# Nanobody swaps against ferrous iron transport protein A

The target was ferrous iron transport protein A from Bacillota.

Target sequence: MPLSMVNPGQSVILKSIRWGSKLRKKLYDMGLTEGVKITVISDNINGAFIINVRGSRVVLGSSLTNQIIVDVI

Starting nanobody, numbered sequentially along the chain: QVKLQQSGGGLVQPGGSLRLSCAASESISSIYGVGWYRQAPGNQRELVATINRHGITDYADSVKGRFTISRDNAKNTVYLQMNNLEPGDTAVYYCNLPSSTSSGRVQQYWGQGTQVTVSS

Predicted complex (target, then binder):
Amino acid sequence: MPLSMVNPGQSVILKSIRWGSKLRKKLYDMGLTEGVKITVISDNINGAFIINVRGSRVVLGSSLTNQIIVDVI
Amino acid sequence: QVKLQQSGGGLVQPGGSLRLSCAASESISSIYGVGWYRQAPGNQRELVATINRHGITDYADSVKGRFTISRDNAKNTVYLQMNNLEPGDTAVYYCNLPSSTSSGRVQQYWGQGTQVTVSS
């Protein structure tokens, strides 16, 4: 399922990122690699997510959260 | 535990319209995101549309401009309006939502499936 469907307080595992070379590299540089645990901290009215990944907080816009495919733990 | 009841499918001519419904057994005002998936015979299940609790939507490229996902929290129902239907839209359509458990784990819930057939 896409990360955009995950609720605040939930944790998931990154499975894949939909194809898009610049987008994929940007996410990888932020630590969003296959198998990493993602915890959703909050979202806002514009669909931006605040997540915890590798102990750091990252802000993702809705276009990015729709491209990140996750599995349930 | 959430149970999802689907309705609204059927047989329609090309260019026609259908509205799919997915009614939840509990209030969806606390349910953050809903997705519609479809599966044609011999194919993998594919994501069609998503809507989050803020009304932010996303669509598969194949349905953009033709399909509209919406939610009605008062009726605990999510809709997929399908316009200008094509034979390639023929599939079983499934609604899906994640939910949290006491441990913060995602638990997915699926509707029973609704057949949509687009045929001349």
């Amino acid at each position: 399922m896409p990360l955009s469907m995950v609720n605040p307080g939930q944790s998931v595992i990154l499975k894949s990122i939909r194809w898009g070379s610049k987008l994929r590299k940007k996410l990888y540089d932020m630590g969003l690699t296959e198998g990493v645990k993602i915890t959703v901290i909050s979202d806002n009215i514009n669909g931006a997510f605040i997540i915890n990944v590798r102990g750091s907080r990252v802000v993702l816009g809705s276009s990015l959260t729709n491209q990140i495919i996750v599995d349930v733990i | 535990q959430v149970k999802l009841q689907q309705s609204g499918g059927g047989l329609v001519q090309p260019g026609g319209s259908l509205r799919l419904s997915c009614a939840a057994s509990e209030s969806i005002s606390s349910i953050y995101g809903v997705g519609w998936y479809r599966q044609a015979p011999g194919n993998q299940r594919e994501l069609v549309a998503t809507i989050n609790r803020h009304g932010i939507t996303d669509y598969a490229d194949s349905v953009k401009g033709r399909f509209t996902i919406s939610r009605d929290n008062a009726k605990n129902t999510v809709y997929l309006q399908m316009n200008n239907l094509e034979p390639g839209d023929t599939a079983v359509y499934y609604c899906n939502l994640p939910s949290s458990t006491s441990s913060g784990r995602v638990q997915q819930y699926w509707g029973q499936g609704t057949q949509v057939t687009v045929s001349s």

All structures and binding effects here were computed rather than measured, and may be mistaken.

## 1. T50->E + P98->V

With T50->E + P98->V introduced, the predicted affinity fell, and the starting design remained the current lead. Binder T50 had rested against target M5, and binder P98 against M1 and M5. The mutant could not be placed reliably, so its contacts were unknown. A carboxylate beside a methionine may have been unwelcome.

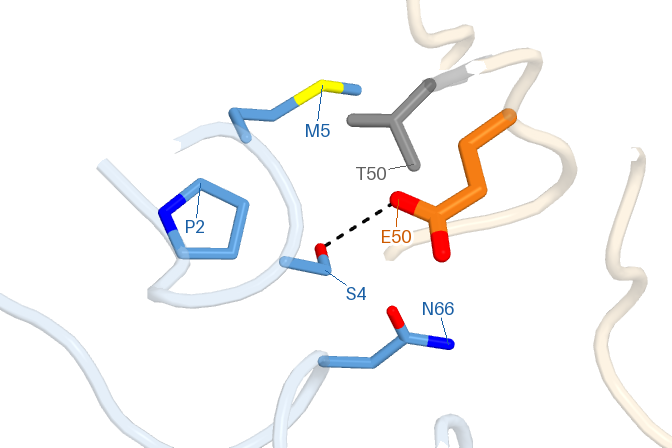
T50->E near target P2, S4, M5 and N66, with the old side chain gray, the new one orange and target residues blue. Here and below, any dashes link polar atoms that lie close in one sampled model; only those that persist from model to model count as bonds in the text.

## 2. Y32->N + P98->V + S100->G

Y32->N + P98->V + S100->G came out far ahead of the current lead in the predictions, and all three swaps were kept. In CDR1, Y32 had leaned on target N7 and P8, whereas the asparagine hydrogen-bonded to N7, Q10 and the M5 backbone. Binder V98 covered the same methionines as the proline, and G100 only grazed target Q10. Binder R53 gained a bond to target N7, while S99 lost one to Q10. The small amide probably suited this polar patch, though its share was not isolated.

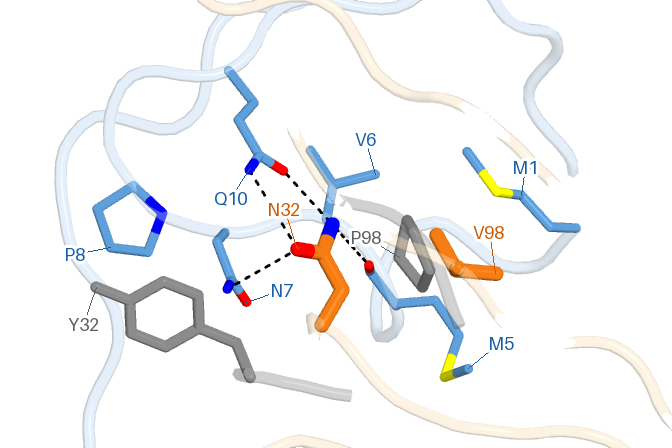
Y32->N and P98->V with target M1, M5, N7, P8 and Q10.

## 3. N32->Y + H54->Y + G104->F

Edited by N32->Y + H54->Y + G104->F, the binder was predicted to bind much less strongly. Binder Y54 kept the histidine's contacts with target D43, N44 and I45, and F104 kept the main-chain bond to target S11. The tyrosine at 32, however, found no lasting contact, making the lost asparagine bonds the likeliest cause.

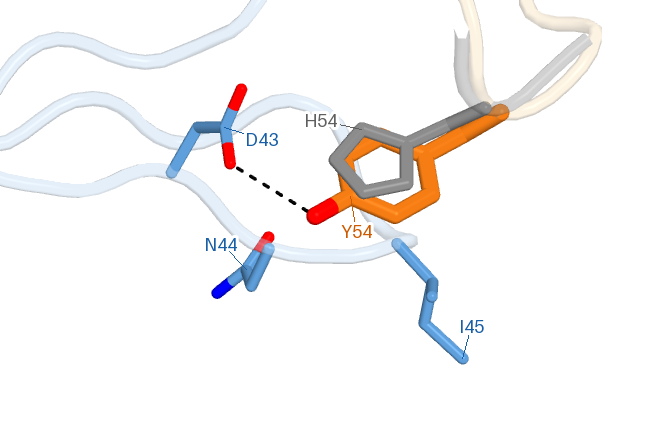
H54->Y beside target D43, N44 and I45.

## 4. N32->L + I56->R

With N32->L + I56->R, the computed affinity dropped sharply. Leucine, close to asparagine in size, still touched target N7, but its side chain cannot hydrogen-bond. Binder R56 found a bond to target S62, while G104 lost its bond to target S11 and V106 left Q10. The new bond apparently did not cover the losses.

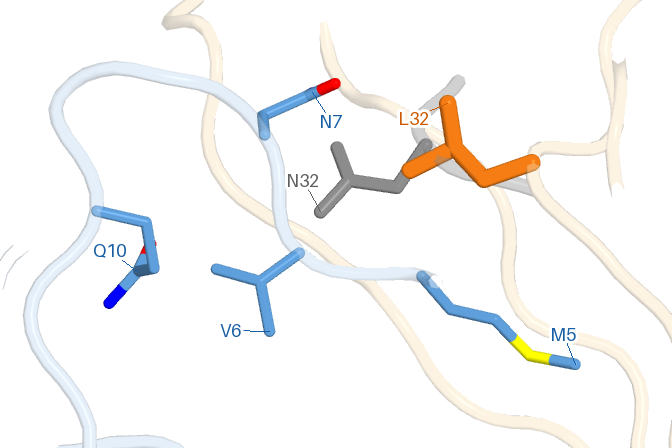
N32->L among target M5, V6, N7 and Q10.

## 5. N32->Y + R105->G

The N32->Y + R105->G mutant was predicted to trail the current lead badly. The tyrosine lay against target N7 without the asparagine's hydrogen bonds, and binder R53 also lost its bond to N7. Binder G105 gained a main-chain bond to target Q10, which the arginine had only brushed, but this seemed poor compensation.

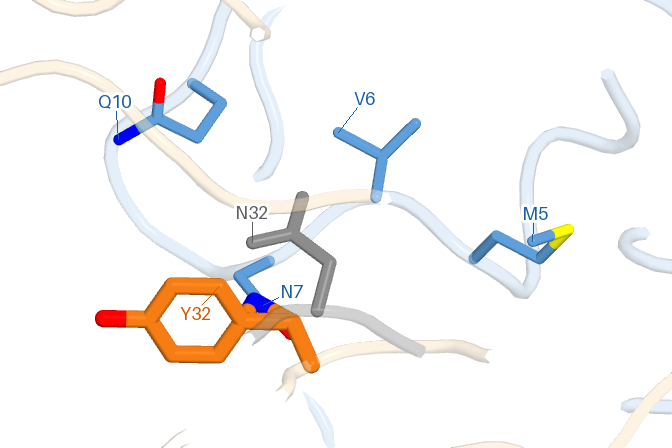
N32->Y with target M5, V6, N7 and Q10.

## 6. I56->P + D58->N

After I56->P + D58->N, the binder was expected to bind about as strongly, and the swaps were not kept. Binder residue 56 only skimmed the target around I45 in either form, and N58 met target N66 just as the aspartate had. That contact did not appear to need a negative charge.

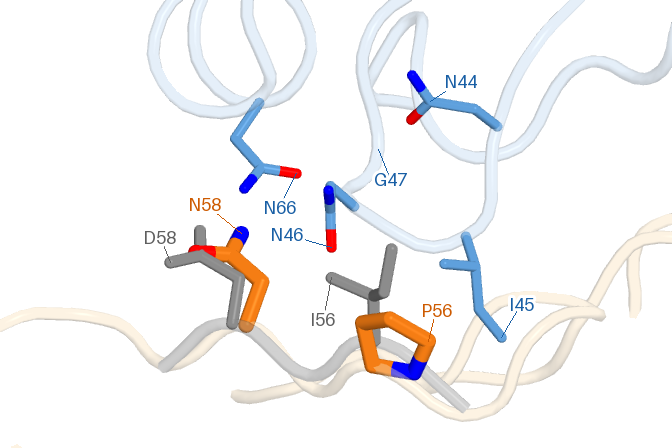
I56->P and D58->N near target I45, N46, G47 and N66.

## 7. I31->V + R105->L

With I31->V + R105->L in place, the predicted affinity rose, and this mutant became the current lead. Binder L105 settled against target I73, which the arginine had hardly reached, a plausible hydrophobic gain. Binder V31 remained marginal at target N7, but its neighbours adjusted. The S30 backbone bonded to target N7, and N32 traded its N7 side-chain contacts and M5 bond for packing against target M5 and a bond to the V6 backbone. Either swap could have contributed.

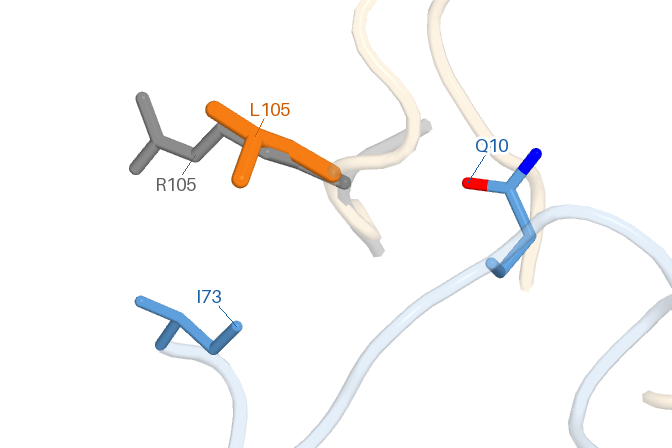
R105->L beside target Q10 and I73.

## 8. V31->R + G100->S + L105->R

V31->R + G100->S + L105->R finished far behind the current lead in the modelling. Binder S100 bonded to target N7 and Q10, and R105 bonded to the I73 backbone in place of the leucine's packing. Binder R31 held no stable contact, while S30 and N32 lost bonds to the target's V6 and N7 loop. The new polar contacts seemed worth less than those they replaced.

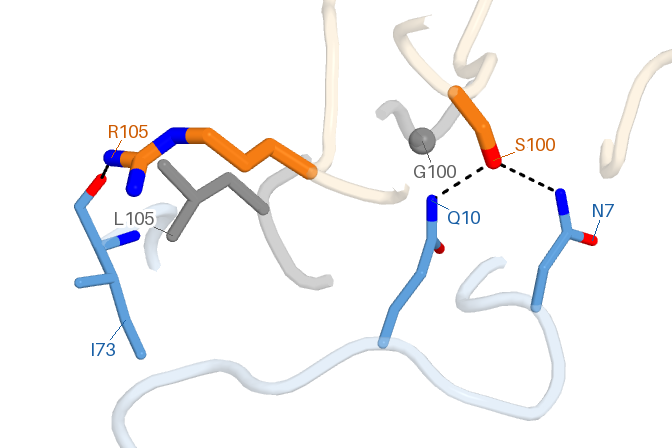
L105->R and G100->S with target N7, Q10 and I73.

## 9. G33->A + G100->P

Carrying G33->A + G100->P, the binder was predicted to hold the target far more weakly. Binder A33 kept the main-chain bond to target M5 and added packing there, and P100 rested on target N7, although S30 lost its bond to N7. These contacts did not explain so large a drop. The loops may have needed glycine's backbone freedom.

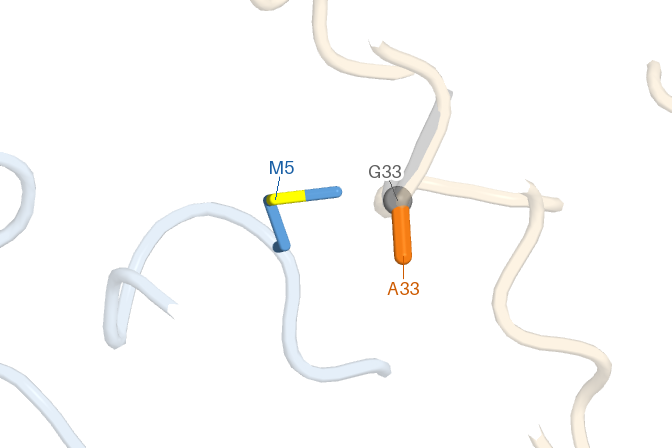
G33->A next to target M5.

## 10. N32->R + G104->N

With N32->R + G104->N introduced, the modelled affinity fell steeply. Binder R32 retained much of the asparagine's contact and formed a salt bridge with target D43. But the main-chain pairing of binder G33 with target M5 disappeared, as did that of binder 104 with target S11. The larger side chains may have pushed both loops out of register.

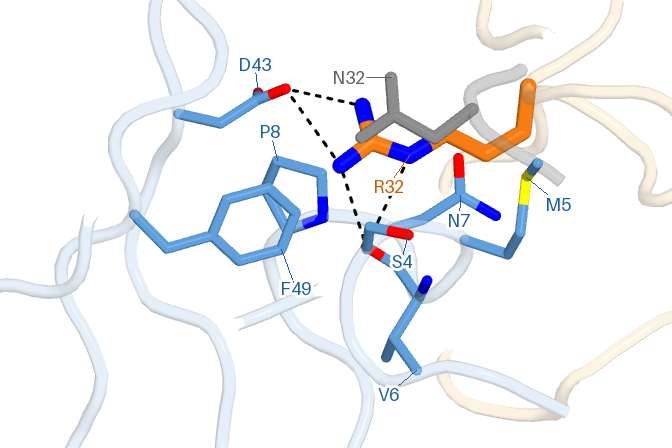
N32->R amid target M5, V6, N7, D43 and F49.

## 11. D58->K + G104->D

The predictions put D58->K + G104->D far behind the current lead. Binder D58 had lain against target N66, and G104 had paired with the target backbone at S11. No dependable bound structure emerged for the mutant, so the effects of reversing a charge and replacing a glycine could not be traced.

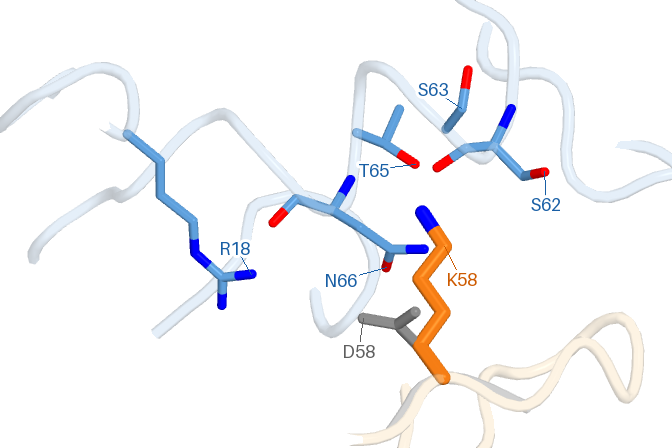
D58->K, with the mutant overlaid on the earlier design's pose, near target R18, S62, S63, T65 and N66.

## 12. R53->S + N96->S + G100->L

Edited by R53->S + N96->S + G100->L, the binder was expected to bind much less strongly. Its placement was again uncertain. Binder R53 had touched target P8 and formed a salt bridge with D43, which serine cannot do, whereas N96 and G100 had only grazed the target. Losing the bridge or crowding position 100 were both reasonable suspects.

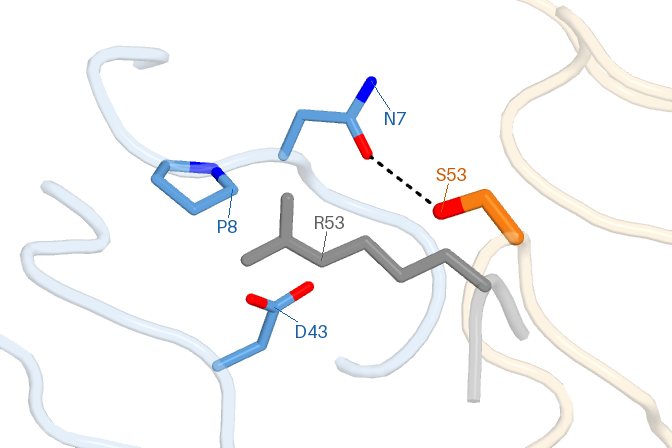
R53->S with target N7, P8 and D43.

## 13. N32->Y + L105->G

With N32->Y + L105->G, the predicted affinity fell a long way. Binder N32 had bonded to target V6, N7 and D43, but the tyrosine merely brushed N7, and neighbouring S30 and G33 lost their main-chain bonds. Binder G105 bonded to target Q10 but had no side chain to cover I73. Both sites probably suffered.

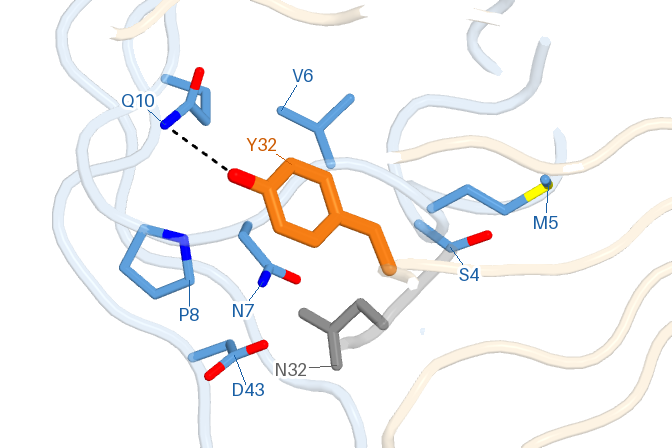
N32->Y near target M5, V6, N7, Q10 and D43.

## 14. S30->G + S99->R

S30->G + S99->R came out ahead in the predictions and became the current lead. Binder G30 kept the serine's main-chain bond to target N7, and residue 99 made no persistent contact before or after. The only gain was binder N32 packing against target N7, so the contacts left the improvement largely unexplained.

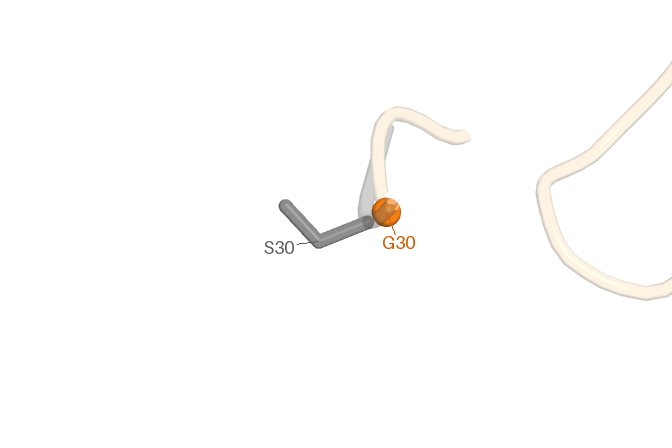
S30->G, with no target residue near enough to be drawn.

## 15. H54->I + I56->F + L105->I

After H54->I + I56->F + L105->I, the binder was predicted to bind less strongly. Binder I54 still touched target I45 but lost the histidine's packing and bond at N44, while F56 spread from target N46 onto G47. Binder I105 gave up both target I73 and the bond to Q10. Hydrophobicity alone seemed insufficient, and side-chain shape may have mattered.

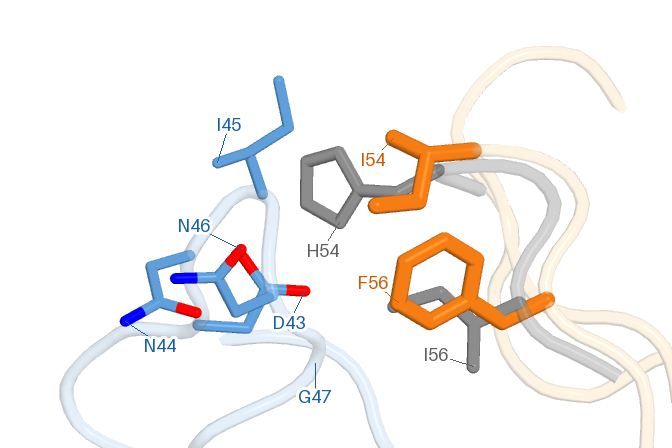
H54->I and I56->F along target D43, N44, I45, N46 and G47.

## 16. G30->P + N32->F

With G30->P + N32->F introduced, the computed affinity dropped heavily. Neither new residue kept a steady hold on the target, and binder G33 lost its bond to target M5, although V31 picked up one to N7. Proline restricts the backbone and phenylalanine has no polar side-chain group, so either could have unseated CDR1.

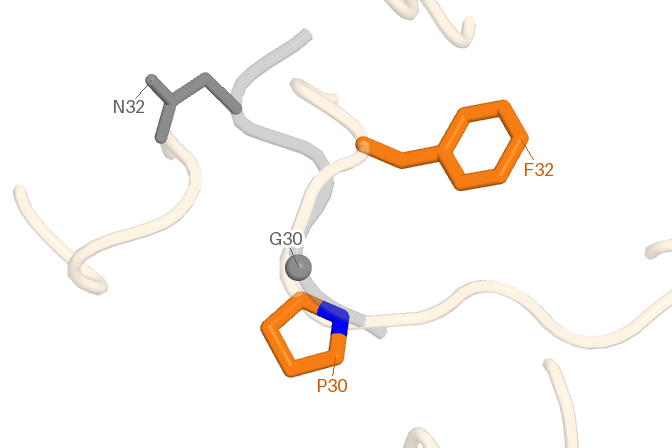
G30->P and N32->F, with the old binder overlaid on the new pose and no target residue close enough to draw.

## 17. R53->Y + I56->Q + V106->L

R53->Y + I56->Q + V106->L was predicted to fall behind the current lead. Binder Y53 lay on target N7, giving up P8 and the D43 salt bridge, and Q56 lost the packing against target N46. Binder L106 kept target Q10 and V12 and reached M1 and V6, but left V72. The lost charge pair was a plausible cost, though CDR1 also rearranged its bonds.

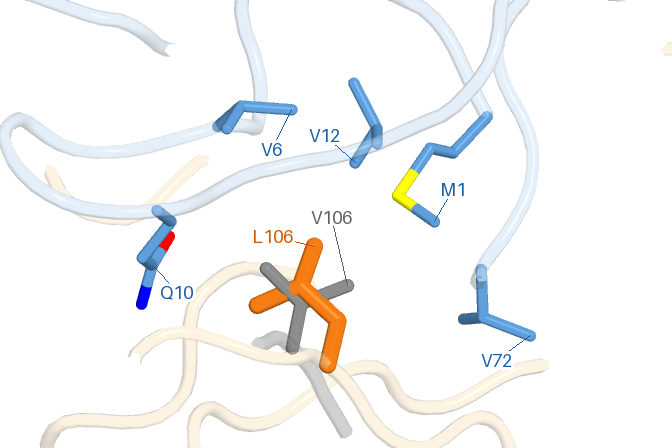
V106->L among target M1, V6, Q10, V12 and V72.

## 18. V31->A + H54->F

Carrying V31->A + H54->F, the binder was expected to bind more weakly. Binder F54 covered target D43, N44 and I45, but its ring could not reproduce the histidine's bond to the N44 backbone. Binder A31 lost a faint contact with target N7, G30 lost its bond there, and N32 changed partners. Either loop could have been responsible.

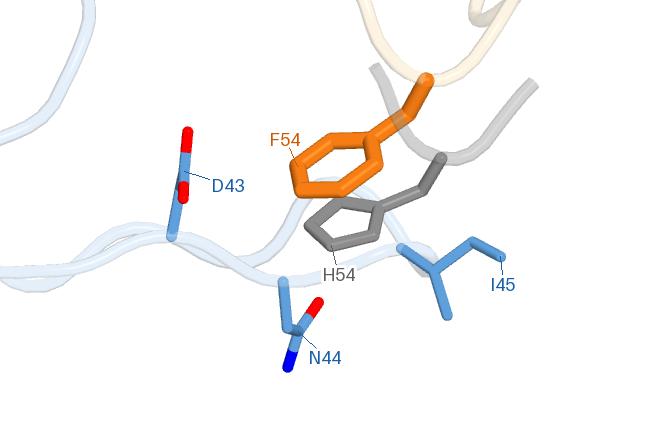
H54->F against target D43, N44 and I45.

## 19. N32->Y + V98->P

With N32->Y + V98->P restoring two starting residues, the predicted affinity fell. Binder P98 covered target M1 and M5 as the valine had. The tyrosine only grazed target N7, and binder G30 and G33 lost their main-chain bonds, although V31 gained one. Position 32 again looked the likelier cause.

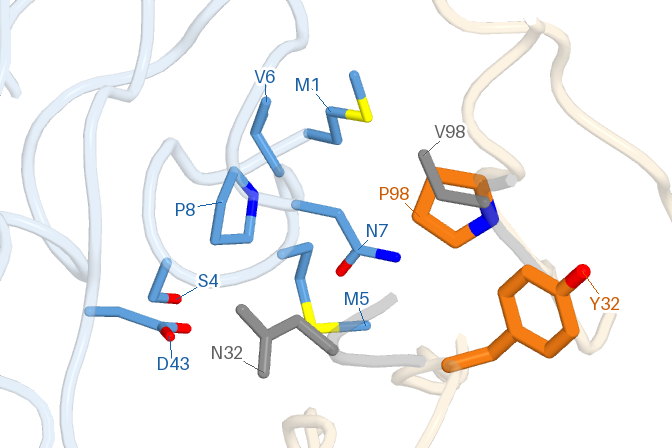
N32->Y and V98->P with target M1, M5, V6, N7 and D43.

## The resulting design and what the target wanted

The best design was mutant 14, predicted to bind far better than the start. It carried S30->G + I31->V + Y32->N + P98->V + S99->R + S100->G + R105->L, and its interface was modelled with confidence.

Final sequence: QVKLQQSGGGLVQPGGSLRLSCAASESISGVNGVGWYRQAPGNQRELVATINRHGITDYADSVKGRFTISRDNAKNTVYLQMNNLEPGDTAVYYCNLVRGTSSGLVQQYWGQGTQVTVSS

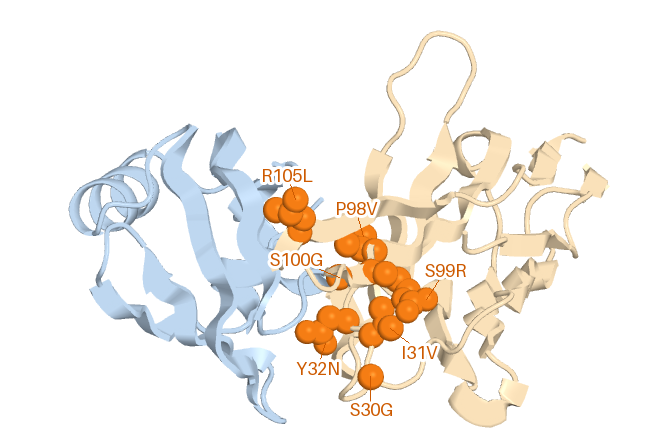
The whole final complex, with the target pale blue, the binder pale orange and side chains that differ from the start as orange spheres.

The predictions favored a CDR1 lying close along target M5, V6 and N7. Binder N32 supplied a small amide that also reached target D43, while G30 and G33 bonded through their backbones. In CDR2, they favored a positive R53 opposite target D43 and a hydrogen-bonding ring, H54, at target N44 and I45. In CDR3, they favored aliphatic side chains: V98 on target M1 and M5, L105 on I73, and V106 on V12 and V72. Glycine was preferred at binder 100 and at 104, where the backbone paired with target S11.

The predictions argued against aromatic, hydrophobic or long side chains at binder 32, against replacing its glycines at 33, 100 and 104, and against giving up R53 or H54. Binder 56 and 58 tolerated proline and asparagine without benefit. Because every mutant combined swaps, these preferences remained inferences, with the small polar residue at 32 the best supported.